Designing a minibinder against the UPF0735 ACT domain-containing protein FE782_04525

The target is the UPF0735 ACT domain-containing protein FE782_04525, from Paenibacillaceae.

Target sequence: MGKQQSTPRGRYGALGTESKESRPAKPERPATLYVVRDDILPEALVKTLQVKDLLARGLAATVHEATEQVGLSRSAYYKYRDGIFPLSRFERERIVTISIDLEHRSGVLSRVLSMVAAYEGNVLTIHQTIPLQGVANVVLTVETGAEPEALTALVTAVRSADGVRKAVVIGQG

Starting minibinder sequence: DERRNRAVRRYVLRRARRFRRSSPRRRVLSLRVRLAPGSHQELFDSLAELPGPDFALDLEGKGDVFSLTLTRARRR

Every structure and outcome here is computed rather than measured, with each variant ranked by how a prediction model rates its interface.

The first variant makes the change A48->Y in the binder's second helix, and it ranks worse than the starting design, which remains the incumbent. The binder's A48 rests against the target's L109, a small nonpolar side chain meeting a larger one. With tyrosine there, the model cannot place the binder with confidence, so there are no new contacts to read. A reasonable inference is that a space suited to a methyl group cannot hold an aromatic ring.

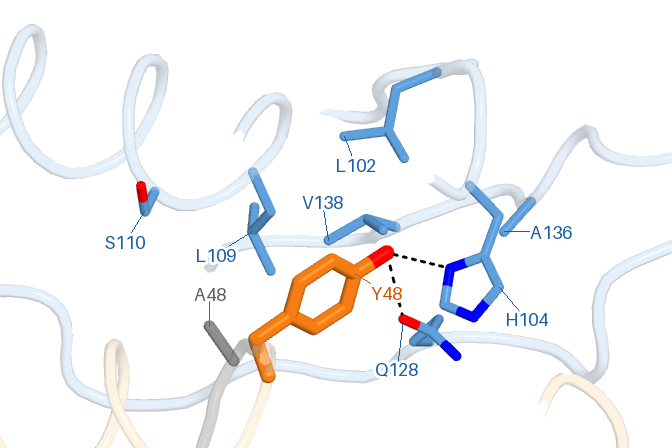
A48->Y is shown near the target's H104, L109, S110 and Q128, with the old side chain in gray, the new one in orange and target residues in blue. In every panel, a dashed line is a polar contact in that particular model; the text counts only contacts that most of the models share.

The change A73->K, in a loop near the binder's C-terminus, also ranks worse. In the incumbent this alanine lies against the target's I130, whereas the lysine variant has no dependable predicted arrangement. Lysine is long and charged at its tip, so it may be a poor substitute in a close hydrophobic contact.

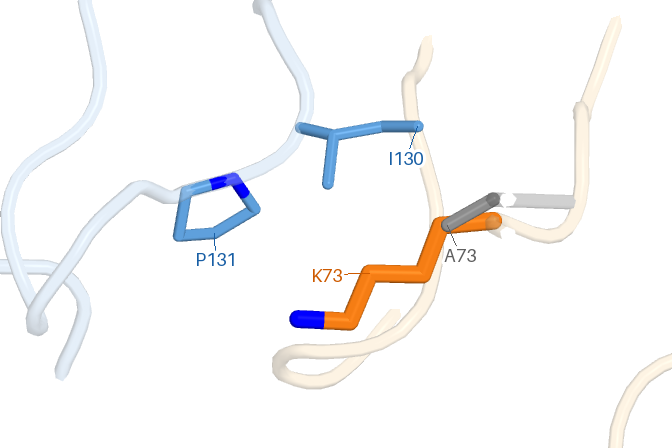
A73->K is shown with the target's I130 and P131.

Next comes D54->Y, in the loop leading into the binder's second strand, and this variant ranks far worse. The aspartate only grazes the target's I130, yet replacing it leaves the binder's placement uncertain. So slight a contact does not explain so large a drop. Perhaps the bulky ring disturbs the shape of the loop.

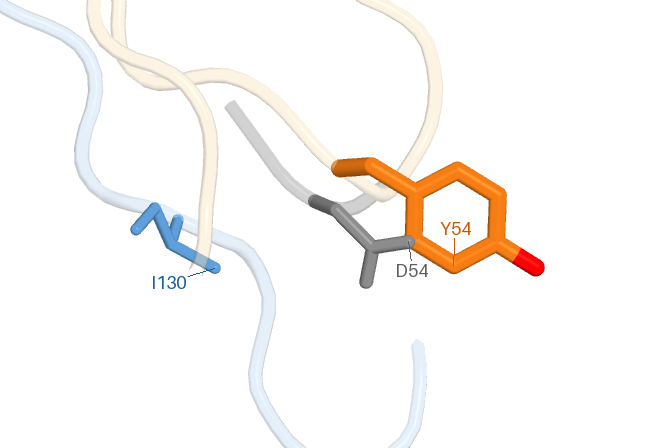
D54->Y is shown beside the target's I130.

The variant E49->A/L59->V alters the second helix and second strand together, and it ranks worse than the incumbent. The binder's E49 lies against the target's S110 and hydrogen bonds to it, as well as to the backbone of G107 and S110. Alanine has no polar group to offer and keeps only a faint touch on S110. On the strand, V59 preserves the backbone hydrogen bond with the target's I126 but loses the packing that the longer leucine makes there. Either loss could account for the result, and this variant cannot separate them.

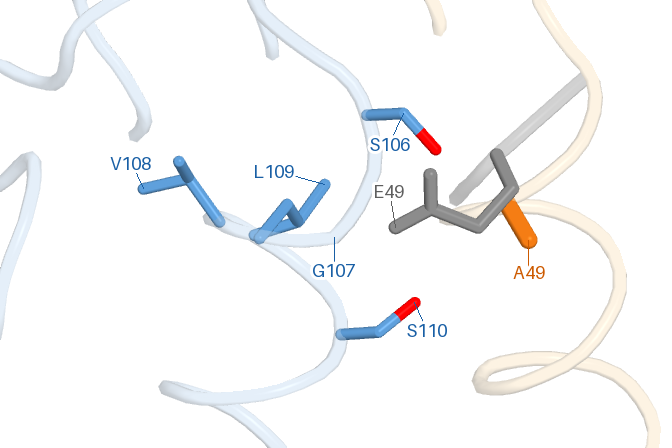
E49->A is shown with the target's S106 through S110.

With P53->M/F55->H, the design ranks far worse. Both original residues make only glancing contacts: the binder's loop residue P53 with the target's H104, I130 and P131, and its strand residue F55 with the target's Q128 through P131. The model finds no reliable way to seat the variant. Removing proline loosens a backbone, and histidine is more polar than phenylalanine, so the binder's own structure may suffer, but neither change can be singled out.

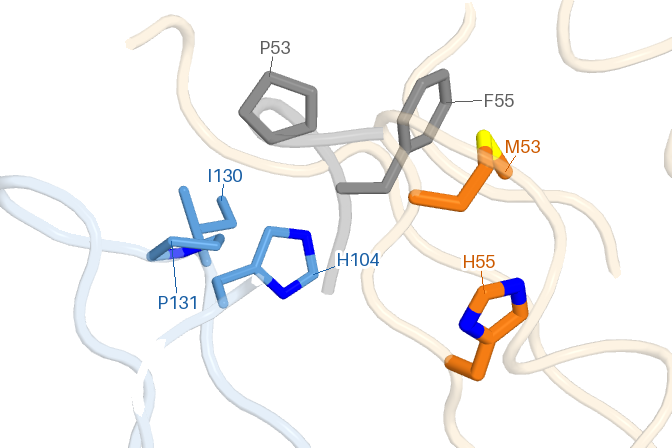
P53->M/F55->H is shown laid onto the incumbent's pose, near the target's H104, I130 and P131.

The single change D58->S, in the second strand, ranks far worse too. The binder's D58 sits against the target's H127 and forms a hydrogen bond with it, a natural pairing of a carboxylate with an imidazole ring. With serine, the predicted complex becomes too uncertain to interpret. Serine can also form hydrogen bonds, but it probably lacks the reach or the charge that this site favors.

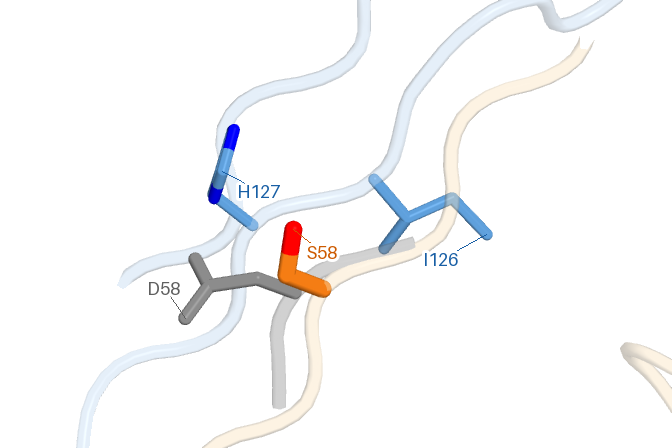
D58->S is shown with the target's I126 and H127.

Further along the same strand, G61->A ranks better and becomes the incumbent. Glycine and alanine make the same backbone hydrogen bond with the target's L124, and the new contact appears elsewhere, as a hydrogen bond from the binder's H40 to the target's N122. Alanine allows fewer backbone conformations than glycine, so it may steady the strand where it pairs with the target. A change can thus help without adding a contact of its own.

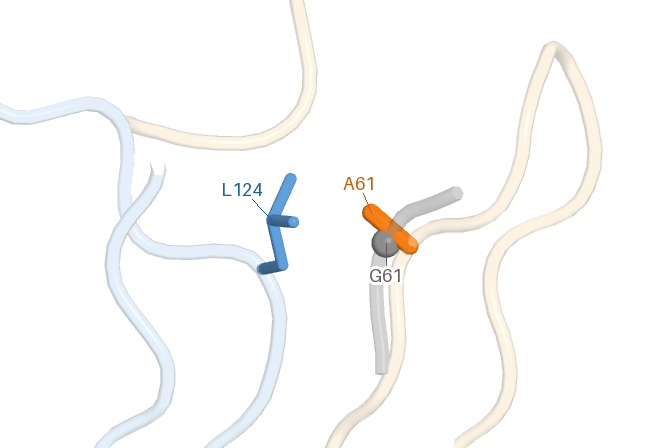
G61->A is shown beside the target's L124.

Built on this incumbent, L57->Y ranks worse. The binder's L57, also in the second strand, shares a backbone hydrogen bond with the target's Q128. Tyrosine keeps that bond and adds packing against Q128, so the contacts alone do not explain the decline. The larger, more polar side chain may simply fit less comfortably, a reminder that more contact need not mean a better interface.

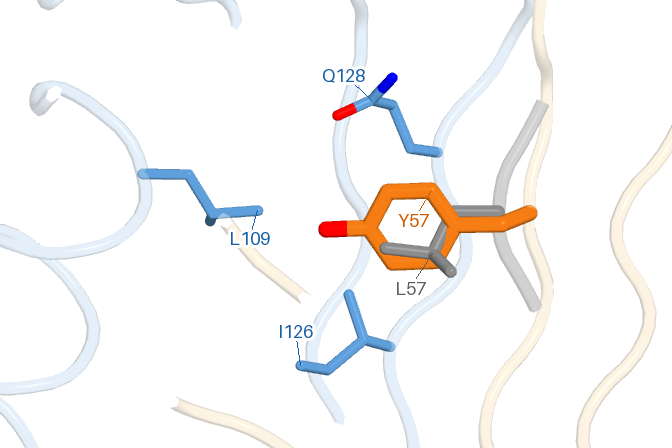
L57->Y is shown with the target's L109, I126 and Q128.

At the neighboring strand position, A56->N ranks far worse. In the incumbent, the binder's A56 only brushes the target's Q128, T129 and I130, and asparagine does much the same, which leaves no visible cause at the interface. One possibility is that the position has little room for anything larger than alanine.

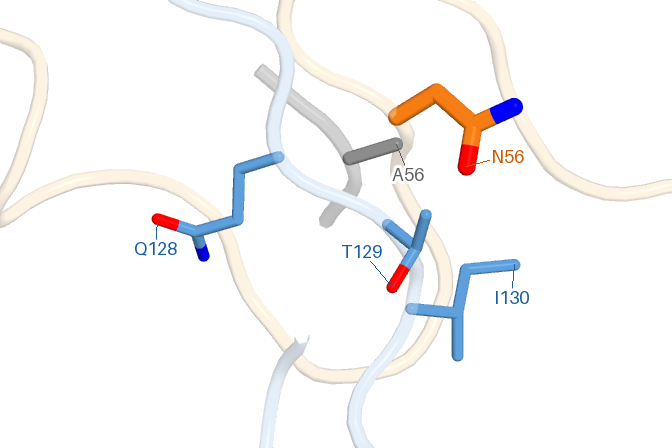
A56->N is shown with the target's Q128, T129 and I130.

The pair Q41->L/E60->Q gives a variant that ranks worse. From the second helix, the binder's Q41 hydrogen bonds to the target's N122 and to the backbone of V123. Leucine leans on V123, but its hydrocarbon side chain can make neither bond. On the strand, Q60 lies against the target's T125 just as E60 does. The lost hydrogen bonds are the more obvious explanation, although removing the charge at position 60 could also matter.

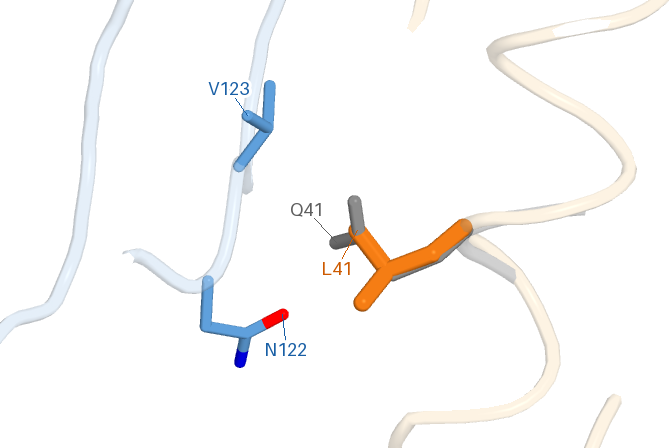
Q41->L is shown with the target's N122 and V123.

Back in the loop, P53->D ranks better, and it is carried forward with A61 in the new incumbent. Aspartate, like proline, makes only marginal contact with the target's H104, I130 and P131, so no new interaction accounts for the gain. Aspartate is common in turns and may let the loop settle more favorably. Proline is evidently not required here, although that does not tell us which half of P53->M/F55->H does the harm.

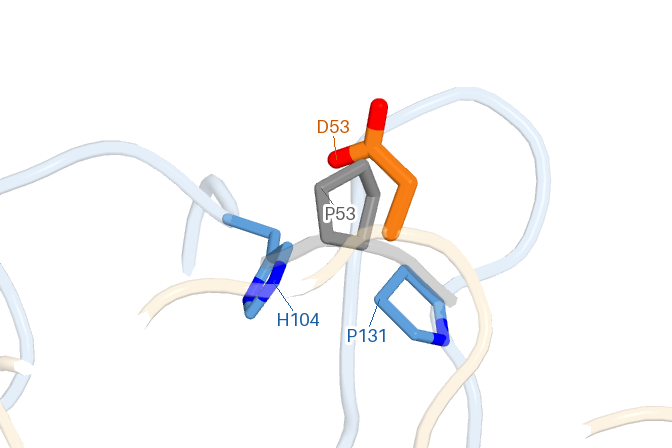
P53->D is shown near the target's H104 and P131.

The variant A56->M ranks far worse than this incumbent. Where alanine just skims the target's Q128, T129 and I130, methionine presses against I130, and the binder's E49 gains a hydrogen bond to the backbone of the target's G107. These apparent gains do not explain the outcome. Since polar asparagine and nonpolar methionine both fare badly, size seems a likelier problem than polarity.

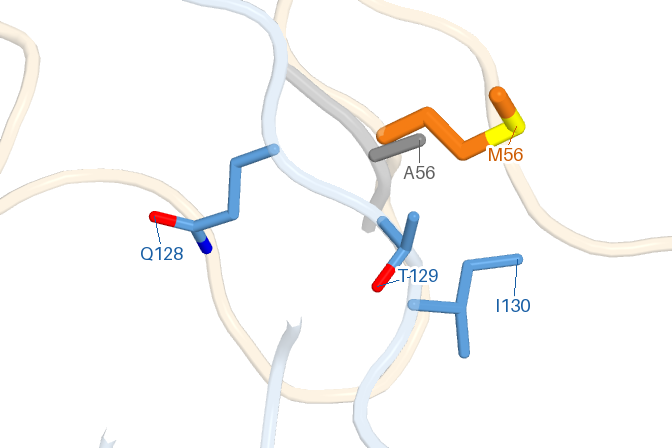
A56->M is shown with the target's Q128, T129 and I130.

Exchanging the acidic residues of the second strand, D58->E/E60->D, produces a design that ranks far worse. The binder's E58 loses the hydrogen bond and packing that D58 has with the target's H127, and it only lightly meets I126 and H127. The binder's D60 still rests on the target's T125. Net charge is unchanged, which points to geometry: an extra methylene at position 58 may carry the carboxylate out of line with the histidine.

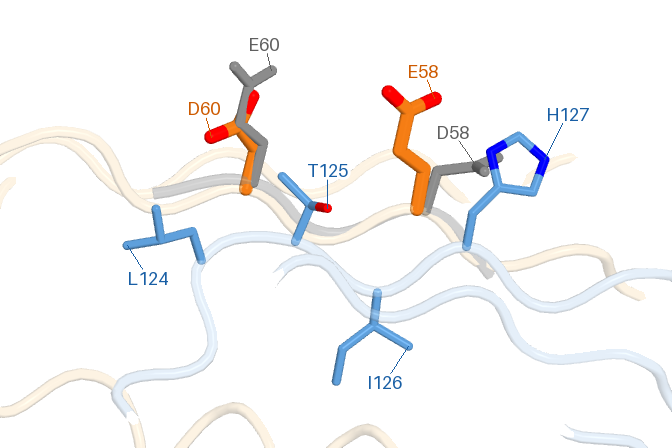
D58->E/E60->D is shown with the target's L124, T125, I126 and H127.

Made alone, E60->D ranks worse, and the incumbent stands. Both acids contact the target's T125, so the reason is not evident, though the shorter one may fit against it less well. This drop is smaller than that of the double change, which suggests that D58->E carries a cost of its own. Taken with D58->S, it argues for a specific preference for aspartate opposite the target's H127.

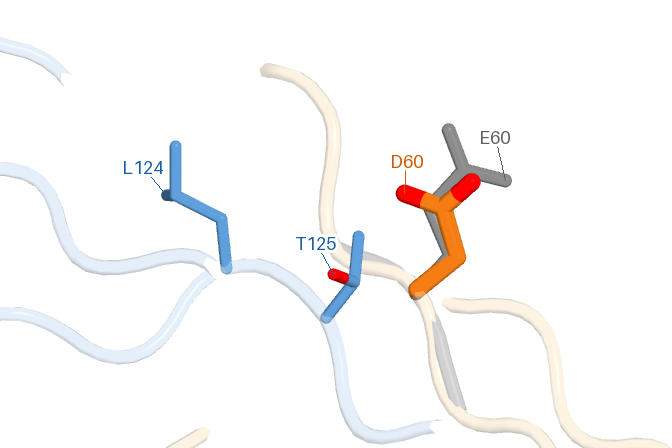
E60->D is shown with the target's L124 and T125.

The variant D45->H/D54->G, with one change in the second helix and one in the loop, ranks better and takes over as the incumbent. The binder's D45 scarcely reaches the target's S110 and L113, whereas H45 settles against L113, and a ring is plausibly a better neighbor for leucine than a carboxylate is. G54 makes only slight contact with the target's I130 and P131, but it may ease a turn that tyrosine hinders.

Nearby contacts shift as well. The binder's Q41 now packs against the target's N122 and V123, and its F44 against the target's T125, while its H40 gives up hydrogen bonds to N122 and the V123 backbone. The helix appears to sit more snugly, but because the changes arrive together, neither can take the credit alone.

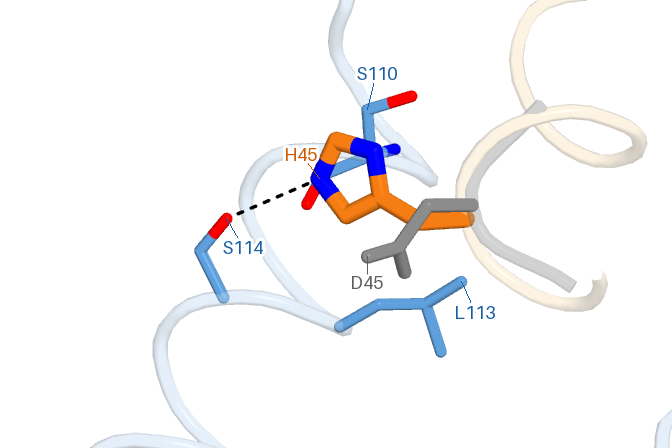
D45->H is shown with the target's S110, L113 and S114.

With F44->Y/A56->D, the design ranks far worse. The binder's F44 lies across the target's V123, L124, T125 and I126. Tyrosine loses the T125 contact and adds a hydrogen bond to the L124 backbone. The binder's D56 goes beyond alanine's light touch, resting on the target's I130 and hydrogen bonding to its backbone. Elsewhere in the binder, H40 recovers its hydrogen bonds, Q41 trades its packing for a hydrogen bond to the target's N122, and E49 stops packing against the target's S110. The new bonds may not repay the lost packing and the cost of taking polar groups out of water. The result also fits a size limit at position 56, though the effect of F44->Y is not isolated.

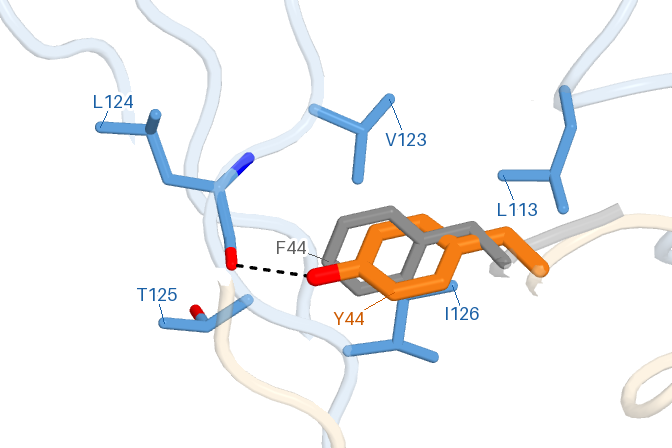
F44->Y is shown with the target's L113 and V123 through I126.

The best design overall is therefore the incumbent carrying D45->H/P53->D/D54->G/G61->A. It ranks far better than the starting design, and its interface is predicted with confidence.

Final sequence: DERRNRAVRRYVLRRARRFRRSSPRRRVLSLRVRLAPGSHQELFHSLAELPGDGFALDLEAKGDVFSLTLTRARRR

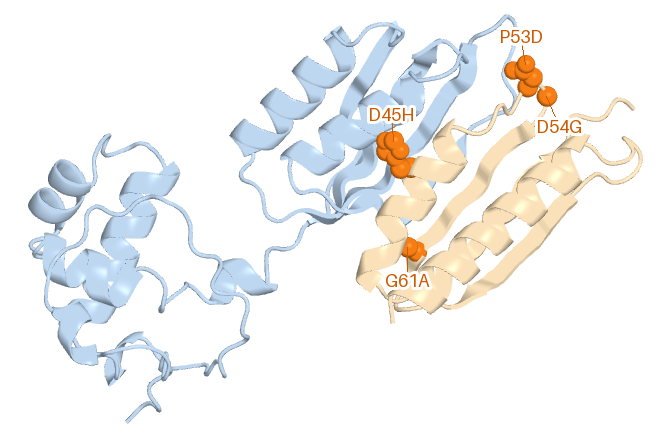
The whole final complex is shown with the target in pale blue, the binder in pale orange and the side chains that differ from the start as orange spheres.

The predictions favor a binder that pairs a strand with the target's strand and lays a helix over the adjacent hydrophobic surface. The binder's L57, L59 and A61 make backbone hydrogen bonds with the target's Q128, I126 and L124, respectively. Between them, aspartate is preferred at 58, facing the target's H127, and glutamate at 60, facing T125. On the helix, the best design has a hydrogen-bonding glutamine at 41 for the target's V123 backbone, a nonpolar ring at 44 over V123 through I126, histidine at 45 against L113, a small alanine at 48 against L109 and glutamate at 49 against S110.

Near the target's I130, the predictions favor alanine at binder positions 56 and 73, with aspartate and glycine at 53 and 54 in the loop. They disfavor tyrosine at 48, 54 or 57, lysine at 73, larger side chains at 56, and altering the length of the acids at 58 and 60. For this target, a close fit appears to count for more than added bulk or extra hydrogen bonds.